Researcher: The target is translation initiation factor IF-3, which helps bacteria begin protein synthesis, and the binder is a 64-residue minibinder.

Target: MRRPFRAAPTPTKDGPRSNRDIRGVRDVQLIDDTGANRGVVSFFEALKIAEDAGLDLVEIAPNSEPPVCKILDYGRFRFLEQKKAAEARKKQRTIEIKEIKLRPGIDKHDYDVKMKAMLGFFEEGDKVKVTLRFRGREMAHQDLGVKVLERVKADLVEQAKVESDWQLEGRQMVMVLAPR

Starting binder: MKEEKYKEIKRIFEEIFEEGRKEGLSANQATVYAAILVNKKGPEYEEEIVKIFFEMLDKYRKAQ

Predicted starting complex, target first:
């Protein structure tokens, strides 16, 4: 296909979940409207506190356990968020991470192409998320994937540093490299 | 990965925080604003973002 998917998942383009849009959450770590940490409370209690204050409950860190939520006047905040989100898109600098996908059985030519692409990203100051996905019977040969990733680290020792060493995540191995 | 990654994320967080303050957000609001934007760009750094978020909230809550 034309283009690999970007590394970071983007569940919605609209921003964080708020109020009753926060689904599947039993407990939250609640930060009240003053900025004080109220600790872990039930989602229902957090929502009621926000509603009683005439404010909104906003999910700041959805992947934390429990998710971190804060009470604030989100309506007033939202206009500024949209404006700054547009500016942040133009400001894709040190936090932008490019994804490079490899196969366990990658041949020399494809490896050289991917290597050249990674070097280009490092020259621009971008980080690279290296993803090696196993398909079908390839899962039985995870050692091949490890060998490819270790070779990538060795070949790039002068141009990049390992920010996050490879880990198996389901059917893929993921490693993050940062430019020196 | 620990301290250099954390420093980089914190620098970006603080940059966006200052942009929010320039637009008239309170320190509290600017901290939330920065957390949301940094998390949107790099959700895999959420643990670092949360640490910075709490540090900034405590810092500016005490300082007024």
């Amino acid at each position: 296909m034309r283009r690999p998917f970007r590394a970071a998942p983007t569940p919605t383009k609209d921003g964080p979940r708020s109020n009753r849009d926060i689904r599947g959450v039993r407990d939250v770590q609640l930060i009240d409207d003053t900025g004080a940490n109220r600790g872990v409370v039930s989602f229902f209690e957090a929502l009621k506190i926000a509603e009683d204050a005439g404010l909104d409950l906003v999910e700041i860190a959805p992947n934390s356990e429990p998710p971190v939520c804060k009470i604030l006047d989100y309506g007033r905040f939202r206009f500024l968020e949209q404006k700054k989100a547009a500016e942040a898109r133009k400001k894709q600098r040190t936090i932008e991470i490019k994804e490079i996908k490899l196969r366990p059985g990658i041949d020399k030519h494809d490896y050289d192409v991917k290597m050249k692409a990674m070097l280009g990203f490092f020259e621009e100051g971008d980080k690279v998320k290296v993803t090696l996905r196993f398909r079908g019977r390839e899962m039985a040969h995870q050692d091949l994937g490890v060998k490819v990733l270790e070779r990538v680290k060795a070949d790039l020792v002068e141009q990049a540093k390992v920010e996050s060493d490879w880990q198996l995540e389901g059917r893929q191995m993921v490693m993050v490299l940062a430019p020196r | 990965m620990k301290e250099e990654k954390y420093k980089e994320i914190k620098r970006i967080f603080e940059e966006i925080f200052e942009e929010g303050r320039k637009e008239g957000l309170s320190a509290n609001q600017a901290t939330v604003y920065a957390a949301i934007l940094v998390n949107k760009k790099g959700p895999e750094y959420e643990e670092e973002i949360v640490k910075i978020f709490f540090e900034m909230l405590d810092k500016y809550r005490k300082a007024q």

Where does the binder sit?

Modeller: It lies across the target's strand residues I31, I60, V68 and K70, the helix carrying R76, F77, L80 and K84, and nearby loops. All structures and binding effects here come from computation, not measurement.

Researcher: What does M1->K/L37->F do to the starting binder?

Modeller: Predicted binding is essentially unchanged, so neither substitution is kept. Binder position 1 makes no lasting contact either way. In helix 2, F37 loses the leucine's packing against target K84 and A85, while the backbone of binder G24 gains a hydrogen bond to target R76.

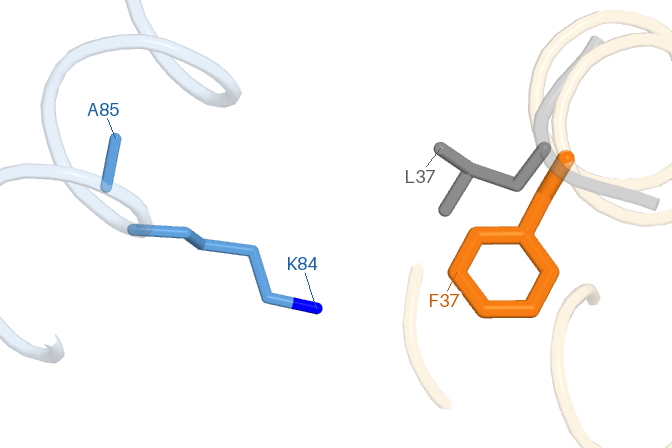
L37->F beside target K84 and A85, with the old side chain gray, the new one orange and target residues blue. Here and below, any dashes link polar atoms that lie close in one sampled model; only those that persist from model to model count as bonds in the text.

Researcher: What about F54->I, in helix 3?

Modeller: It is predicted to stabilize the complex and becomes the current lead. The phenylalanine rests on target Q29, I31 and V68, whereas isoleucine only grazes Q29, I31 and N37. Binder E46 loses a hydrogen bond to target N63, but binder V50 now meets target V68, and binder F53 and L57 reach target K70. The smaller side chain may let the helix settle differently.

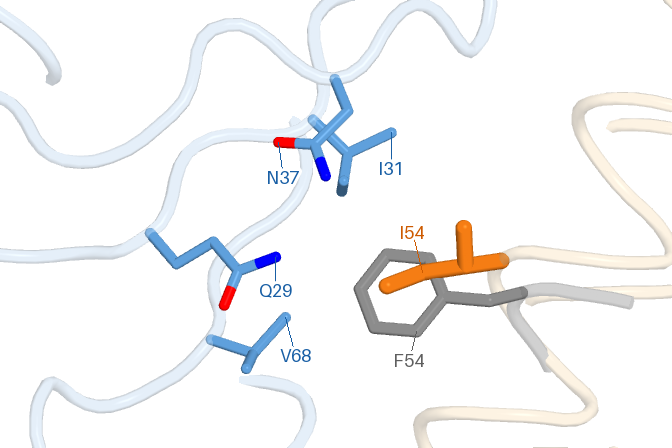
F54->I with target Q29, I31, N37 and V68.

Researcher: And E23->G/A35->V?

Modeller: Predicted binding is weaker, and the pair is dropped. Glycine gives up the contacts of binder E23, in helix 1, with target L80 and K84. V35, in helix 2, presses on target I60, which alanine only brushes. Lost packing, glycine's poor helix propensity or crowding by valine could each be responsible.

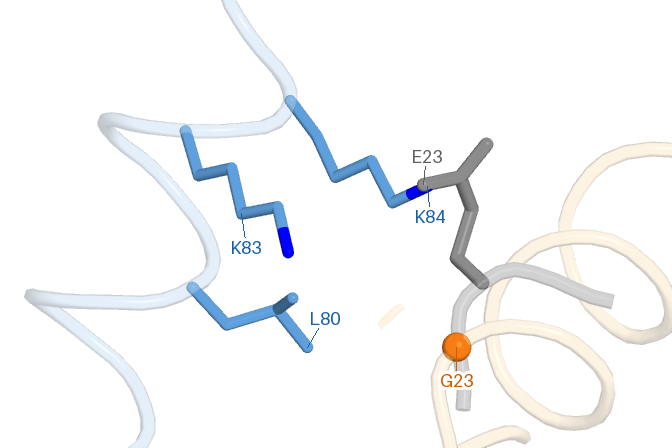
E23->G with target L80, K83 and K84.

Researcher: How does Q29->E/L37->R fare?

Modeller: It is computed to be favorable, and both substitutions enter the current lead. In helix 2, binder Q29 hardly reaches target R76 and F77, but glutamate forms a salt bridge with R76. The binder G24 backbone also hydrogen-bonds to that arginine. Position 37 has no stable contact before or after, so the charge pair is the likelier cause, though it is not tested alone.

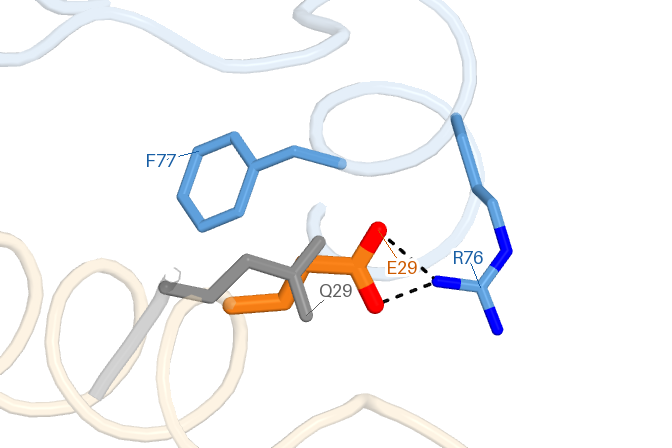
Q29->E with target R76 and F77.

Researcher: What happens with K2->S?

Modeller: The computed effect is neutral, and the current lead stays. Neither residue engages the target from this loop at the binder's N-terminus.

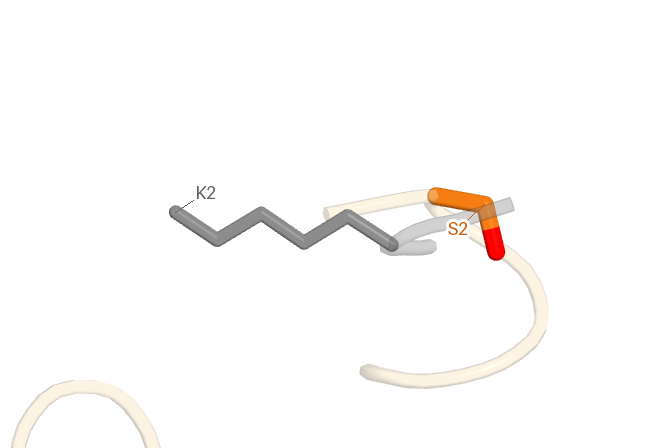
K2->S, with no target residue near enough to draw.

Researcher: What about L25->F/I36->L?

Modeller: Predicted binding is stronger, making this the current lead. In the loop before helix 2, binder L25 contacts target L80, and the broader phenylalanine covers F77 as well. Within helix 2, L36 keeps the isoleucine's partners, target P16, I60 and F77. The added aromatic packing could help, as could leucine's greater helix propensity, but the variant cannot separate them.

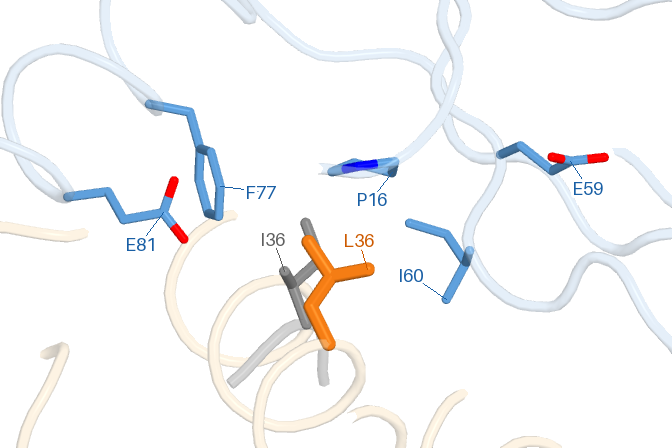
I36->L with target P16, E59, I60, F77 and E81.

Researcher: And L36->A/D58->E?

Modeller: That is predicted to destabilize the complex greatly, so it is discarded. Alanine loses the packing on target P16, I60 and F77 and only skims E81. In helix 3, E58 loses the aspartate's faint contact with target G35. Emptying a hydrophobic patch seems the larger cost, though position 58 may contribute.

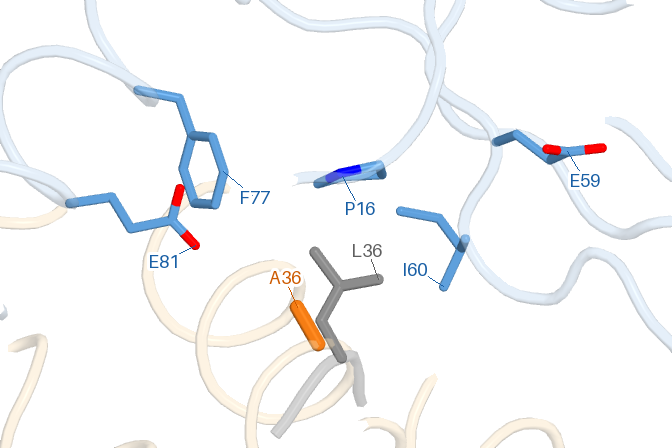
L36->A with target P16, E59, I60, F77 and E81.

Researcher: What comes of E46->D/D58->N?

Modeller: Predicted binding is much weaker, and the current lead stands. From helix 3, binder E46 packs against target A61 and N63 and hydrogen-bonds to the backbone of N63 and S64. The shorter aspartate keeps the packing and bonds to N63, but misses S64. N58 loses the light touch on target G35. Farther off, binder V32 leaves target I60 and L72, and binder Y33 leaves target K84, although binder E23 gains salt bridges to target K83 and K84. The binder may have shifted, through either substitution.

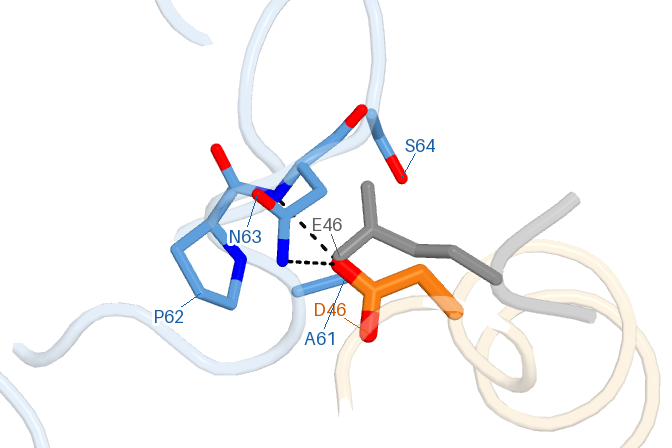
E46->D with target A61, P62, N63 and S64.

Researcher: How about F25->D/R61->E?

Modeller: The pair is computed to be highly unfavorable and is not kept. Binder D25 trades the ring's packing on target F77 and L80 for a salt bridge with K84. Binder E23 also pairs with that lysine, while binder E19 loses its hold on it. Position 61, in helix 3, contacts target A36 with either charge. An exposed salt bridge probably cannot replace the hydrophobic cover, although the charge reversal may also matter.

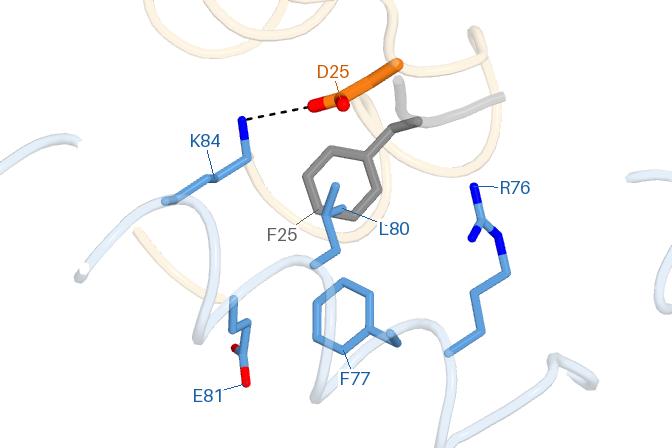
F25->D with target R76, F77, L80, E81 and K84.

Researcher: What does L36->R do?

Modeller: It is predicted to destabilize the complex, so leucine stays. Arginine keeps target P16 and F77, and adds a salt bridge to E81 and a hydrogen bond to the D14 backbone. However, it loses target I60 and brings positive charge near R78. The new polar contacts apparently do not repay those costs.

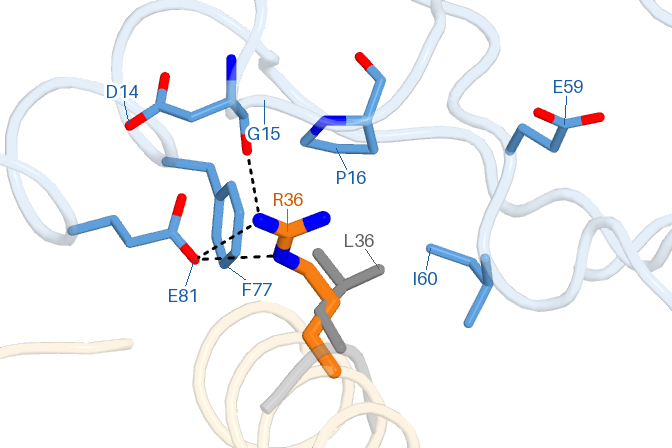
L36->R with target D14, P16, I60, F77 and E81.

Researcher: And F53->Y/I54->K?

Modeller: Predicted binding is far weaker, and the variant is set aside. In the current lead, binder F53 lies on target I60 and K70, and binder I54 lightly touches target Q29, I31 and N37. The variant has no reliable placement, so its contacts are unknown. A hydroxyl and a charge may be hard to accommodate on this largely nonpolar face, but that is conjecture.

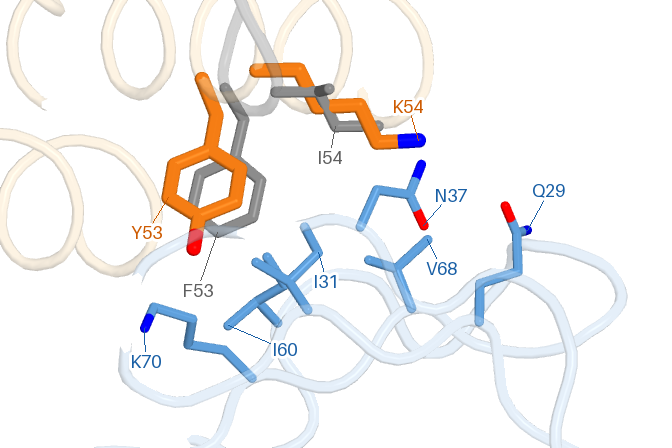
F53->Y/I54->K with target Q29, I31, N37, I60, V68 and K70.

Researcher: What about L36->F?

Modeller: It is computed to be unfavorable, and leucine is retained. The ring lies against target G15 and P16, giving up I60 and F77. Like alanine and arginine here, it misses I60, which suggests that shape matters as well as hydrophobicity.

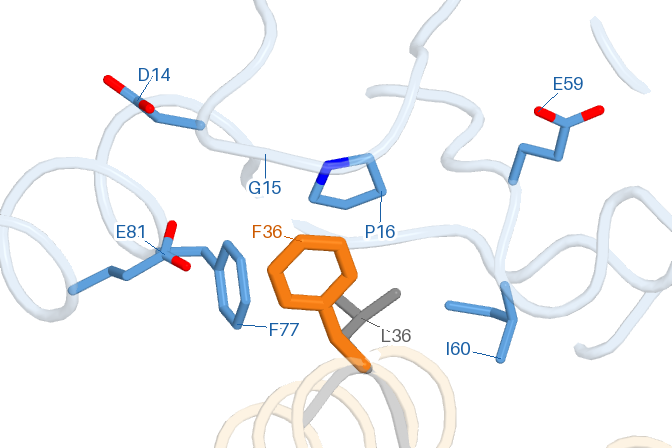
L36->F with target G15, P16, I60 and F77.

Researcher: How does E23->D/N39->I fare?

Modeller: Predicted binding is stronger, and both join the current lead. Binder D23 keeps the packing on target K84 and adds a salt bridge to it, though the like charge of target E87 remains close. In helix 2, I39 rests on target A61, where asparagine only brushes I60 and P62. Binder E46 also gains a hydrogen bond to target N63. Either the charge pairing or the nonpolar contact could explain the gain.

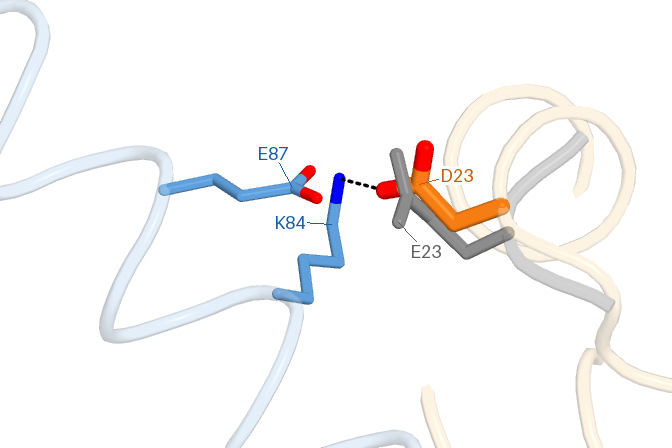
E23->D with target K84 and E87.

Researcher: What happens with A35->I/K51->Q?

Modeller: The pair is predicted to destabilize the complex severely and is dropped. No trustworthy binding arrangement emerges. In the current lead, binder A35 just reaches target I60, and binder K51, in helix 3, has no persistent contact. Together with the valine variant, this hints at little room at position 35, though both include a second substitution.

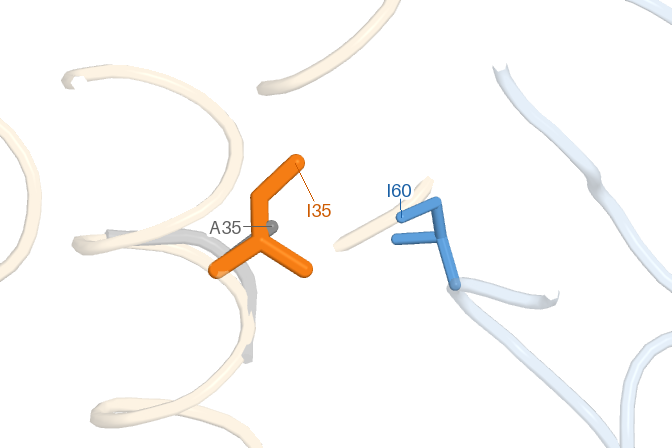
A35->I with target I60, the variant laid onto the earlier design's pose.

Researcher: And E47->P?

Modeller: Predicted binding is about the same, so glutamate stays. Neither residue at this helix 3 position holds a contact with the target.

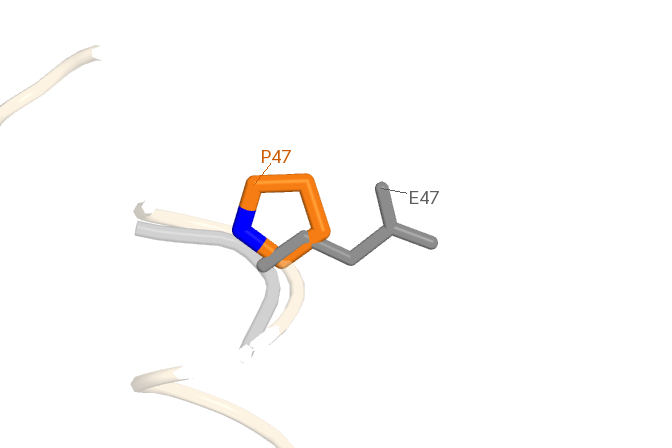
E47->P, with no target residue near enough to draw.

Researcher: Which design comes out best overall?

Modeller: The current lead, carrying E23->D/L25->F/Q29->E/I36->L/L37->R/N39->I/F54->I. Its predicted binding is much stronger than the starting binder's, and its interface is modelled with confidence.

Final binder: MKEEKYKEIKRIFEEIFEEGRKDGFSANEATVYAALRVIKKGPEYEEEIVKIFIEMLDKYRKAQ

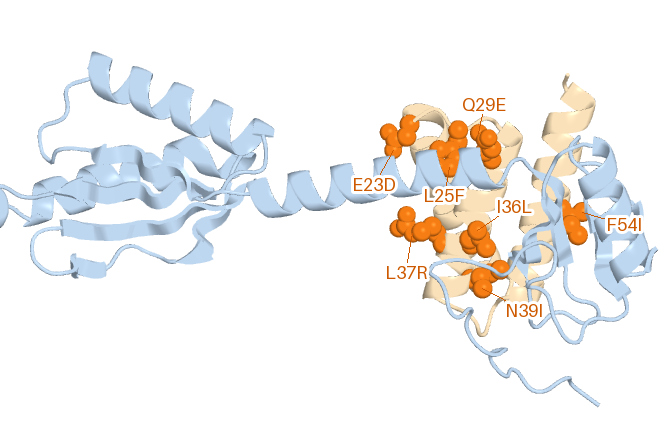
The final complex, with the target pale blue, the binder pale orange and side chains that differ from the start as orange spheres.

Researcher: What does this target want from a binder?

Modeller: The predictions favor a well-fitted hydrophobic center. Binder V32, Y33 and an aromatic F25 gather around target F77, while a medium aliphatic side chain at 36 spans target P16, I60 and F77. Binder I39, V50, F53 and L57 extend the packing over target A61, V68, I60 and K70, with isoleucine preferred to phenylalanine at 54.

At the rim, they favor acidic binder residues: E29 facing target R76, E19 and D23 facing target K84, and E46 reaching the target's N63 and S64 backbone.

They argue most directly against arginine or phenylalanine at binder position 36. Evidence from paired substitutions also cautions against alanine at 36, glycine at 23, charge at 25 or 54, a hydroxyl at 53, enlarging A35, shortening E46, reversing the charge at 61 and replacing D58.